An arginine stands out from a strand of the target, its positive charge set among valines and leucines, with a glutamate nearby. The target is an RNA-binding S4 domain-containing protein from Alphaproteobacteria, and the binder is a 118-residue nanobody.

Target sequence: MADAPERIRIDKWLWHARFCKTRALAQELVSGKRVRVNGARIDKPGRAVGPGDVLTLRLGTDVRLVRVLDCGERRGPASEAQTLYEPLDPEP

Starting nanobody: QLQLVESGGGLVQAGGSLRLSCTASGSAYDMGWFRQGPGKEREFVASIIVASGTIYYADSVKGRFTISRDNAKNTLYLQMNSLKSEDTAVYYCAALRIFSPGDVSVHWGKGTRVTVSS

Predicted starting complex, target first:
């Protein structure tokens, strides 16, 4: 039977999706208020996210906008990680 | 300021079909459907990126639901087939607007109720 969509801690998701090399760096990114979920700034590394959520990630001087597609089961290779999200950066 | 008006909800027998509509008062980068069942958290159903037409579905609805959009009418549709009792929920239209990479907003409609009886 199909359950409600999985949700995952955002720090773990950032690590699964390879936006951060380690869980500790992901936790620092979130605690440093460099992440928004659906437009709202968050600071709790354990905040749950799931498919459909839109994340704004300030990664140094770059800002990435992505839609979560899947929570992922592990931190796999880059090709697997890229399947966990869709880039939403607008193009003309 | 962006207004989203859903319609098409109602009571339907299991195995039946229903079509939801959502008309937006302005432009959006992407649009989608979420739902909230009794005692459950709001969950993603489907979305479409307006410019590219890229479509995503939650696993629970793949093969049964179809999202589409009429660009001229600025209207989003959700065709729901083979409905099950677990599809009972209030369905919300959602729209994403992007003003700059660090300035996005998500707008929600008021919802339309879908009840699937067995």
């Amino acid at each position: 039977m199909a359950d409600a969509p999985e949700r995952i801690r955002i720090d773990k998701w950032l690590w699964h999706a390879r936006f951060c090399k380690t869980r500790a760096l992901a936790q620092e990114l979130v605690s440093g208020k460099r992440v928004r979920v659906n437009g709202a700034r968050i600071d709790k590394p354990g905040r749950a996210v799931g498919p459909g959520d839109v994340l704004t990630l300030r990664l140094g001087t770059d800002v990435r906008l992505v839609r979560v597609l899947d929570c992922g089961e592990r931190r796999g290779p880059a090709s697997e990680a890229q399947t966990l999200y869709e880039p939403l950066d607008p193009e003309p | 300021q962006l207004q989203l008006v859903e319609s098409g909800g109602g009571l339907v027998q299991a195995g039946g079909s229903l079509r939801l509509s959502c008309t937006a008062s302005g432009s959006a980068y992407d649009m989608g459907w979420f739902r909230q069942g009794p005692g459950k958290e709001r969950e993603f159903v489907a979305s479409i990126i307006v410019a590219s037409g890229t479509i995503y579905y939650a696993d629970s609805v793949k093969g049964r639901f179809t999202i589409s959009r009429d660009n001229a009418k600025n209207t989003l549709y959700l065709q729901m087939n083979s409905l099950k009792s677990e599809d009972t929920a209030v369905y919300y239209c959602a729209a994403l607007r992007i003003f700059s990479p660090g300035d996005v907003s998500v707008h929600w409609g008021k919802g339309t109720r879908v009840t699937v009886s067995s």

Every verdict on binding is a prediction drawn from a modeled interface, so neither structures nor outcomes are measured. Residues are numbered sequentially along each chain, not by an antibody scheme. Each trial makes its substitutions in the template, the best nanobody so far.

Is predicted binding gained or reduced with p.Asp30Ser, p.Ile49Gly and p.Val106Ile? Neither; it is about the same. These remove a charge from the binder's CDR1 loop, strip a side chain from CDR2 and slightly enlarge one in CDR3. Neither design has a reliable placement on the target, and the starting nanobody remains the template.

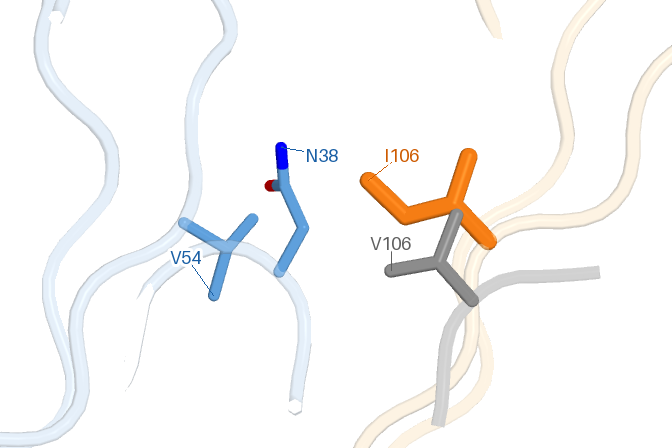
The binder's p.Val106Ile is shown near target Asn38 and Val54, with the old side chain gray, the new one orange and target residues blue. Each close-up shows one of several predicted models, with close polar atoms joined by dashes; the text goes by what most predictions agree on, which may be fewer bonds.

Is the computed effect of p.Ser47Thr and p.Val104Thr on affinity positive, negative, or null? Negative. One adds a methyl group at the base of CDR2, and the other puts a hydroxyl on a nonpolar CDR3 side chain. There are no dependable contacts to explain the loss.

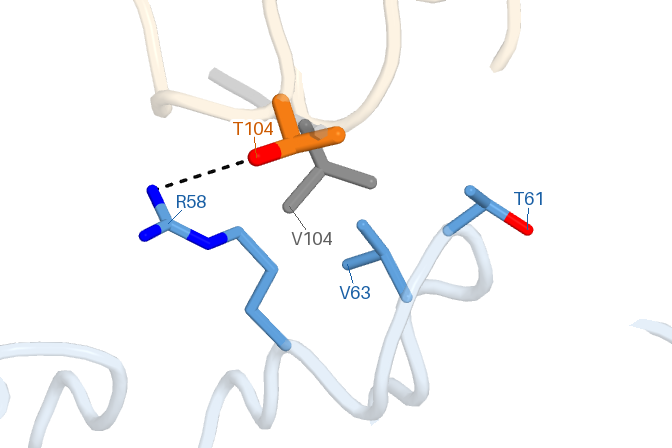
Target Arg58, Thr61 and Val63 appear with p.Val104Thr, the old binder overlaid on the new pose.

How should the variant with p.Ile49Phe and p.Leu96Ile rank against the template in predicted binding? Below it. Both positions stay hydrophobic but change shape, gaining a ring in CDR2 and a branch nearer the backbone in CDR3. The placement remains uncertain, and so does the cause.

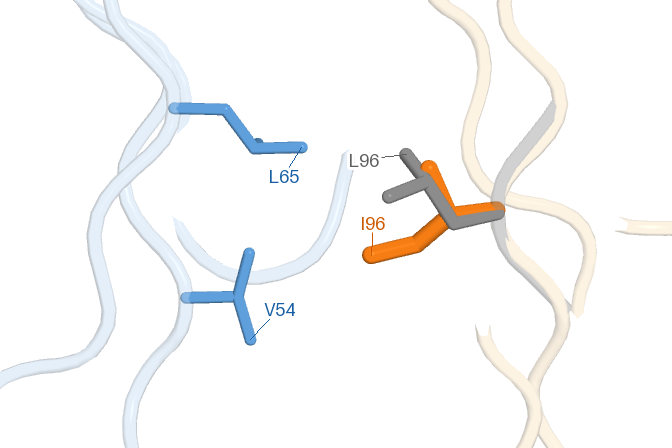
Target Val54 and Leu65 appear with p.Leu96Ile, the old binder overlaid on the new pose.

Do p.Tyr29Val, p.Tyr56His and p.Leu96His cost anything in modeled binding? Yes, some is lost. Two binder tyrosines shrink and a leucine turns polar, but without a settled complex the loss cannot be traced to any contact.

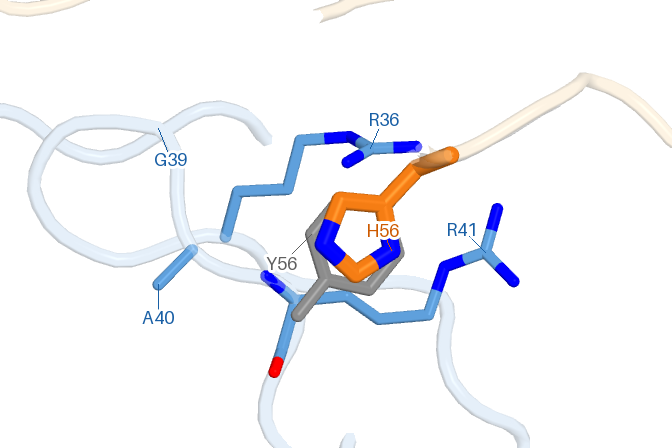
Target Arg36, Gly39, Ala40 and Arg41 appear with p.Tyr56His, the old binder overlaid on the new pose.

Might the p.Ser47Trp variant be expected to bind more poorly? Yes, poorer binding is expected. A bulky indole may fit badly at the base of CDR2, though the model is too uncertain to show this.

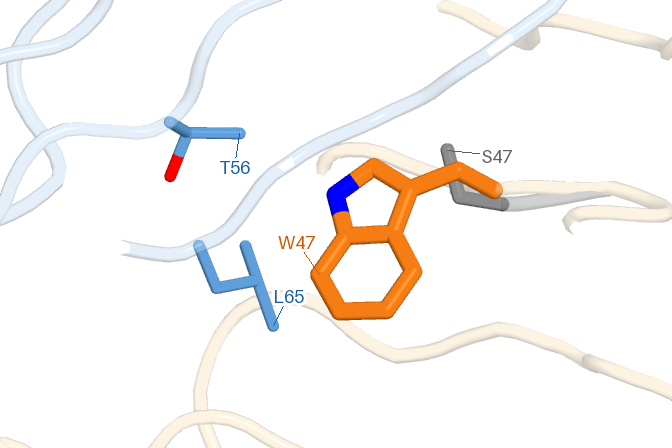
Target Thr56 and Leu65 appear with p.Ser47Trp, the old binder overlaid on the new pose.

Is predicted binding gained or reduced with p.Gly102Trp? Gained. With glycine at this CDR3 position the binder has no clear placement; with tryptophan it settles, resting the ring against target Arg36 and Val63. A broad aromatic face suits both arginine and valine, and probably provides an anchor. This variant becomes the template.

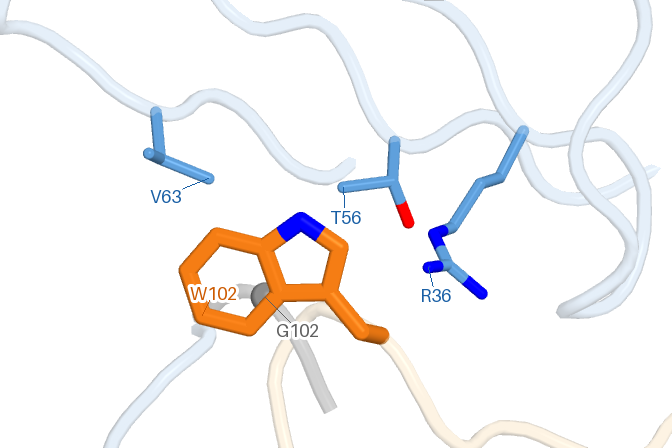
The binder's p.Gly102Trp is shown with target Arg36, Thr56 and Val63.

Is the computed effect of p.Tyr29Trp and p.Trp102Tyr on affinity positive, negative, or null? Strongly negative. In the template, binder Tyr29 lies against target Leu88, Asp89 and Pro92 and hydrogen-bonds to the Asp89 backbone, while binder Trp102 meets target Arg36 and Val63. With the two ring types exchanged, no reliable complex forms in the model. This trial alone cannot apportion the blame.

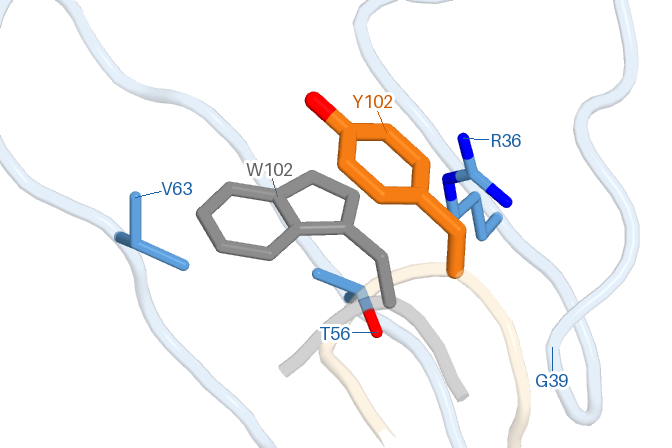
Target Arg36, Thr56 and Val63 appear with p.Trp102Tyr, the variant overlaid on the earlier pose.

How should the variant with p.Asp30Ser, p.Leu96Ile and p.Phe99Tyr rank in predicted binding? Below the template. Binder Asp30 forms a salt bridge with target Arg67, whereas serine only grazes it. Binder Ile96 keeps leucine's contacts with target Val54 and Leu88 and adds Arg67, and position 99 holds no lasting contact either way. Elsewhere, contacts with target Val63, Pro90 and Pro92 are lost, although binder Tyr29 gains a hydrogen bond to the target Leu88 backbone. The missing salt bridge and looser packing may both contribute.

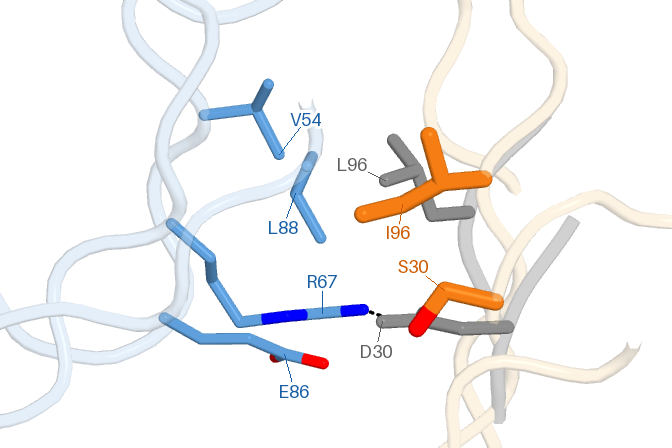
The binder's p.Leu96Ile and p.Asp30Ser are shown with target Val54, Arg67, Glu86 and Leu88.

Does p.Val104Asn cost anything in modeled binding? Yes, a great deal. Binder Val104 nestles against target Asn38 and Leu65, and with asparagine the nanobody can no longer be placed reliably. The side chains are similar in size, so the likely problem is a polar amide giving up water to face a leucine.

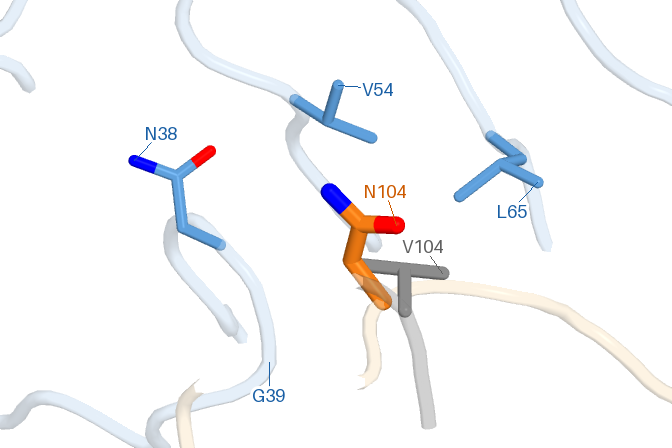
The binder's p.Val104Asn is shown with target Asn38, Gly39, Val54 and Leu65.

Might p.Trp102Tyr alone be expected to weaken binding? No; predicted binding is similar, and the template keeps tryptophan. Tyrosine holds on to target Val63 and trades Arg36 for Arg58, while binder Ile49 gains contact with target Glu86. Either ring seems to serve, which points to p.Tyr29Trp, alone or in combination, as the trouble in the earlier pair.

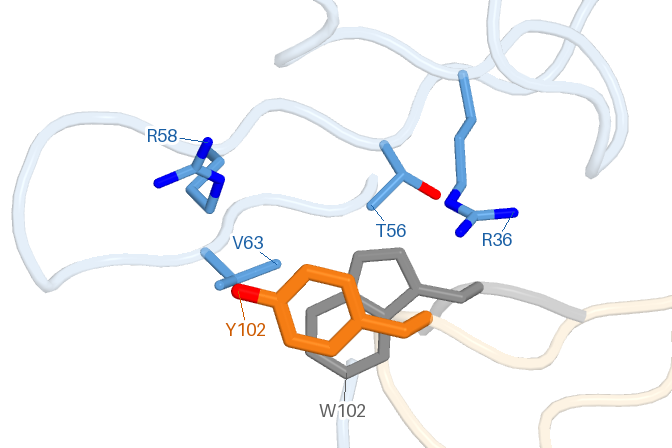
The binder's p.Trp102Tyr is shown with target Arg36, Thr56, Arg58 and Val63.

Is predicted binding gained or reduced with p.Asp30His, p.Leu96Lys and p.Trp102Ala? Greatly reduced. The binder loses its acidic partner for target Arg67, puts a positive charge where leucine touches target Val54 and Leu88, and gives up the ring against target Arg36 and Val63. Any of these could explain why its placement becomes uncertain.

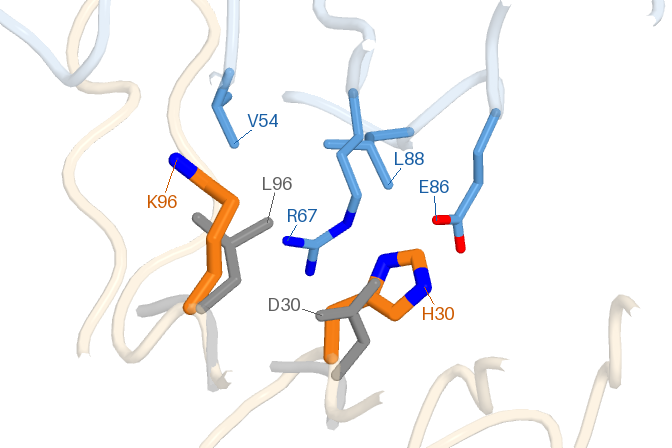
Target Val54, Arg67, Glu86 and Leu88 appear with p.Asp30His and p.Leu96Lys, the variant overlaid on the earlier pose.

Is the computed effect of p.Ile49Leu, p.Leu96His and p.Ser100Thr on affinity positive, negative, or null? Strongly negative, with no dependable complex. In the template, binder Ile49 and Ser100 merely brush target Glu86 and Pro90, respectively, while Leu96 sits against target Val54 and Leu88. A polar histidine on that hydrophobic patch is the likeliest cause, though it is not tested alone.

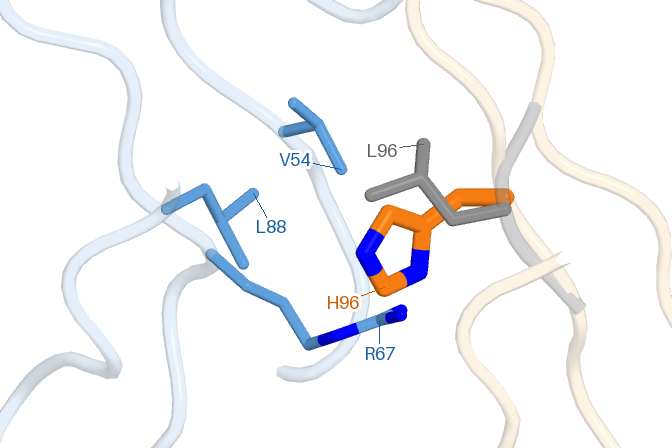
Target Val54, Arg67 and Leu88 appear with p.Leu96His, the variant overlaid on the earlier pose.

How should the variant with p.Phe99His and p.Pro101Leu rank in predicted binding? Above the template, which it replaces. Binder position 99 still has no lasting contact. Binder Leu101 touches target Val63 and Pro90 as proline does, but lacks the backbone hydrogen bond to target Thr56.

The nanobody also shifts. Its framework Phe44 meets target Pro51 and Gly52, its Tyr56 hydrogen-bonds to target Glu86, and its Asp30 is no longer close to that glutamate's like charge. These gains may outweigh the lost contacts of binder Tyr29 with target Pro92 and binder Phe34 with target Pro51, but neither substitution can take sole credit.

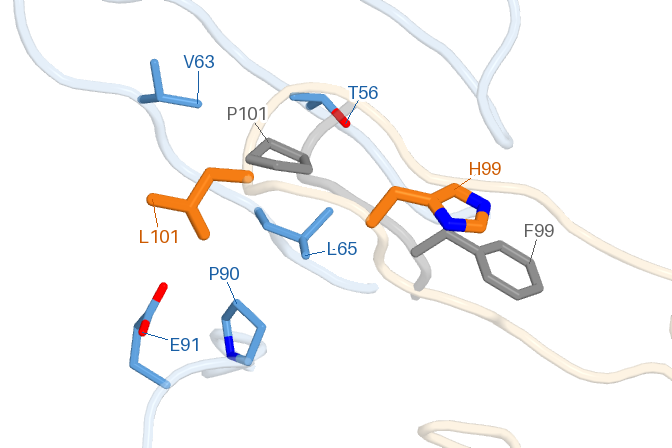
The binder's p.Pro101Leu and p.Phe99His are shown with target Thr56, Val63, Leu65, Pro90 and Glu91.

Do p.Tyr56Asn, p.Leu96Tyr and p.Trp102Tyr cost anything in modeled binding? Yes, the loss is large, and the placement becomes unreliable. Asparagine probably cannot replace binder Tyr56 against target Leu69 and Glu86, and tyrosine at 96 may crowd target Val54. Binder Trp102 now spans target Arg34, Val35, Arg36, Thr56 and Arg58, so its earlier tolerance of tyrosine may no longer hold.

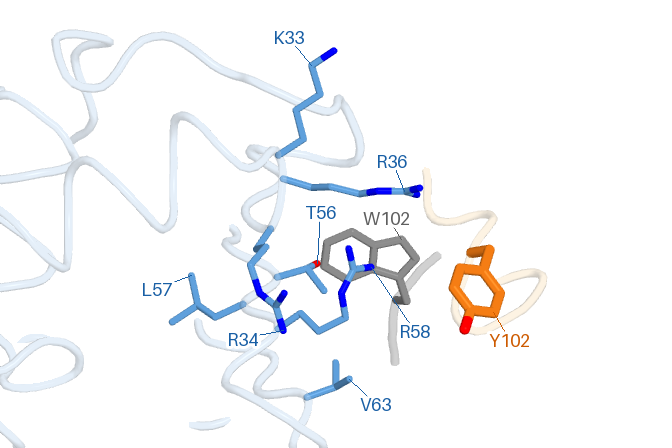
Target Arg34, Arg36, Thr56 and Arg58 appear with p.Trp102Tyr, the variant overlaid on the earlier pose.

Might the p.Ala51Lys variant be expected to bind more poorly? Yes, poorer binding is expected. Neither side chain at this CDR2 position engages the target consistently, so the effect looks indirect. Binder Tyr56 loses its contact with target Leu69 and its hydrogen bond to Glu86, binder Phe44 leaves target Gly52, and binder Asp30 again lies near the like charge of target Glu86.

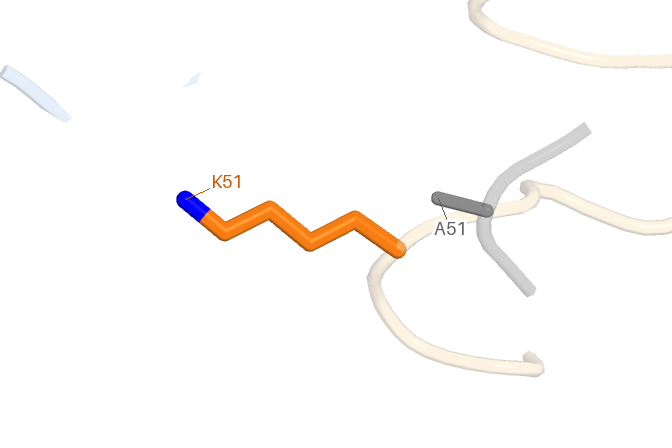
The binder's p.Ala51Lys is shown with no target residue near enough to draw.

Is predicted binding gained or reduced with p.Tyr56Arg, p.Leu101His and p.Val104Gly? Greatly reduced. The binder loses the ring against target Leu69 and Glu86, the leucine against target Val63 and Pro90, and the valine against target Leu65. Removing so much nonpolar surface plausibly explains why the model finds no settled arrangement.

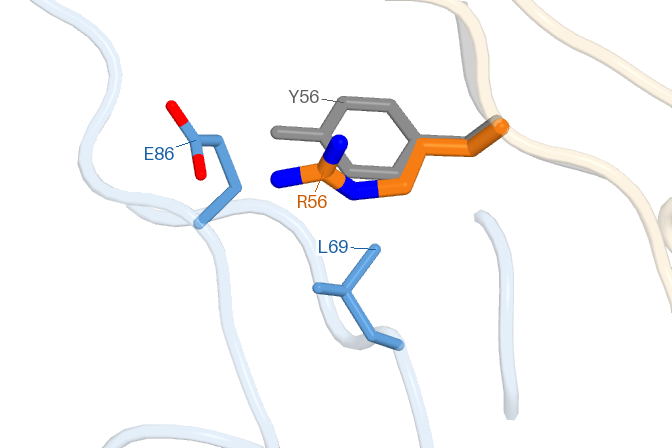
Target Leu69 and Glu86 appear with p.Tyr56Arg, the variant overlaid on the earlier pose.

Is the computed effect of p.Ser47Asp on affinity positive, negative, or null? Negative. Binder Ser47 scarcely reaches target Arg67. Aspartate forms a salt bridge with it, but also comes close to target Glu86. Repulsion and the cost of stripping water from a charge may outweigh the new bridge.

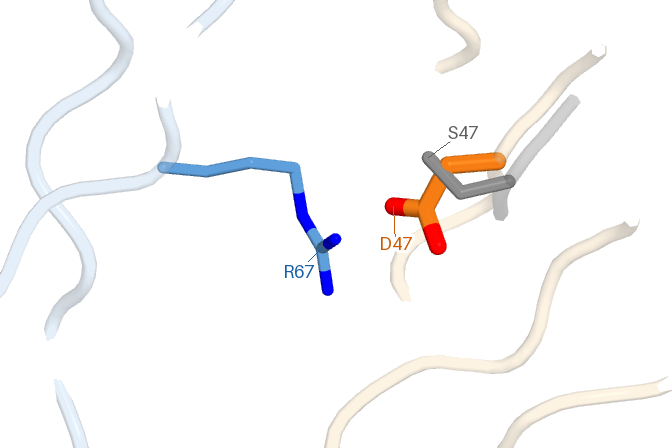
The binder's p.Ser47Asp is shown with target Arg67.

How should the variant with p.Asp30Ser, p.Ala51Lys and p.Val106Tyr rank in predicted binding? Above the template, and all three are carried forward. Where binder Val106 touches only target Asn38, tyrosine also meets Val54 and hydrogen-bonds to Arg67 and the Gly52 backbone. Binder Ser30 holds target Arg67 by a hydrogen bond instead of a salt bridge, and binder Lys51 now forms a salt bridge with target Glu91.

Elsewhere, binder Tyr56 exchanges target Glu86 for a hydrogen bond to the Leu69 backbone, binder Ile98 reaches target Leu88, and the backbone of binder Leu101 bonds to target Thr56, while binder Trp102 leaves target Arg34. Tyr106 is a tempting explanation, since lysine at 51 fares worse alone, but the gain belongs to the combination.

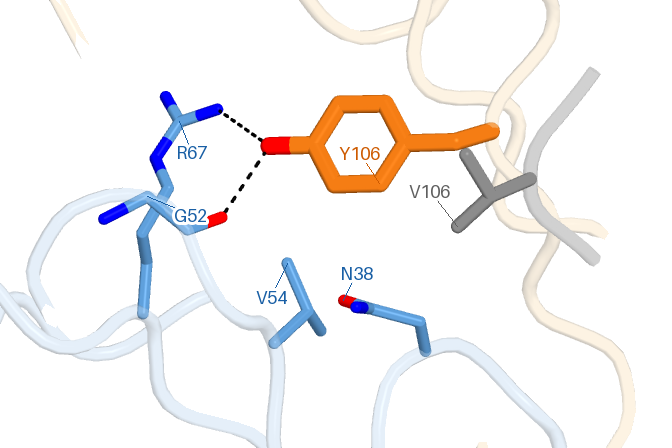
The binder's p.Val106Tyr is shown with target Asn38, Gly52, Val54 and Arg67.

Do p.Leu101Asp and p.Val104His cost anything in modeled binding? Yes, a great deal. Binder Leu101 covers target Val63, Leu65 and Pro90, and binder Val104 covers target Val54 and Leu65. A carboxylate and a polar ring are probably poor partners for this hydrophobic surface, and the variant has no trustworthy placement.

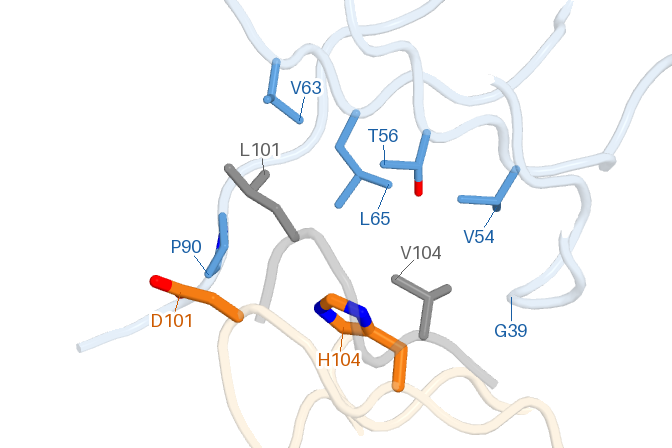
Target Val54, Val63, Leu65 and Pro90 appear with p.Val104His and p.Leu101Asp, the variant overlaid on the earlier pose.

Which design is best overall? The nanobody carrying p.Asp30Ser, p.Ala51Lys, p.Phe99His, p.Pro101Leu, p.Gly102Trp and p.Val106Tyr. It is predicted to bind far better than the starting design, and its interface is modeled with confidence.

Its sequence: QLQLVESGGGLVQAGGSLRLSCTASGSAYSMGWFRQGPGKEREFVASIIVKSGTIYYADSVKGRFTISRDNAKNTLYLQMNSLKSEDTAVYYCAALRIHSLWDVSYHWGKGTRVTVSS

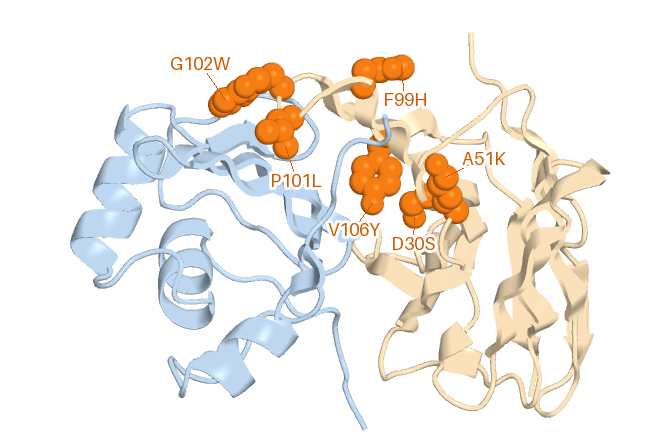
The whole complex is shown with the target pale blue, the binder pale orange and the side chains that differ from the start as orange spheres.

What does this target want from a binder? The predictions favor a CDR3 that covers its strands with nonpolar and aromatic side chains. The clearest evidence is for a large ring at binder position 102, against target Arg36, Arg58 and Val63, and for valine at 104, against target Leu65. Binder Leu96, Ile98 and Leu101 extend the cover over target Val54, Leu88 and Pro90.

Around this core, the favored design meets target Arg67 with hydrogen bonds from binder Ser30 and Tyr106, and keeps binder Tyr29 and Tyr56, which both pack and bond to the target backbone. Binder Lys51 pairs with target Glu91, but only alongside its companion substitutions.

The predictions argue against polar or charged residues at binder position 104 and, on the evidence of combined substitutions, at 96 and 101. They also disfavor tryptophan at 29 and every tested replacement of Ser47, including an acid that reaches target Arg67 at the price of approaching Glu86.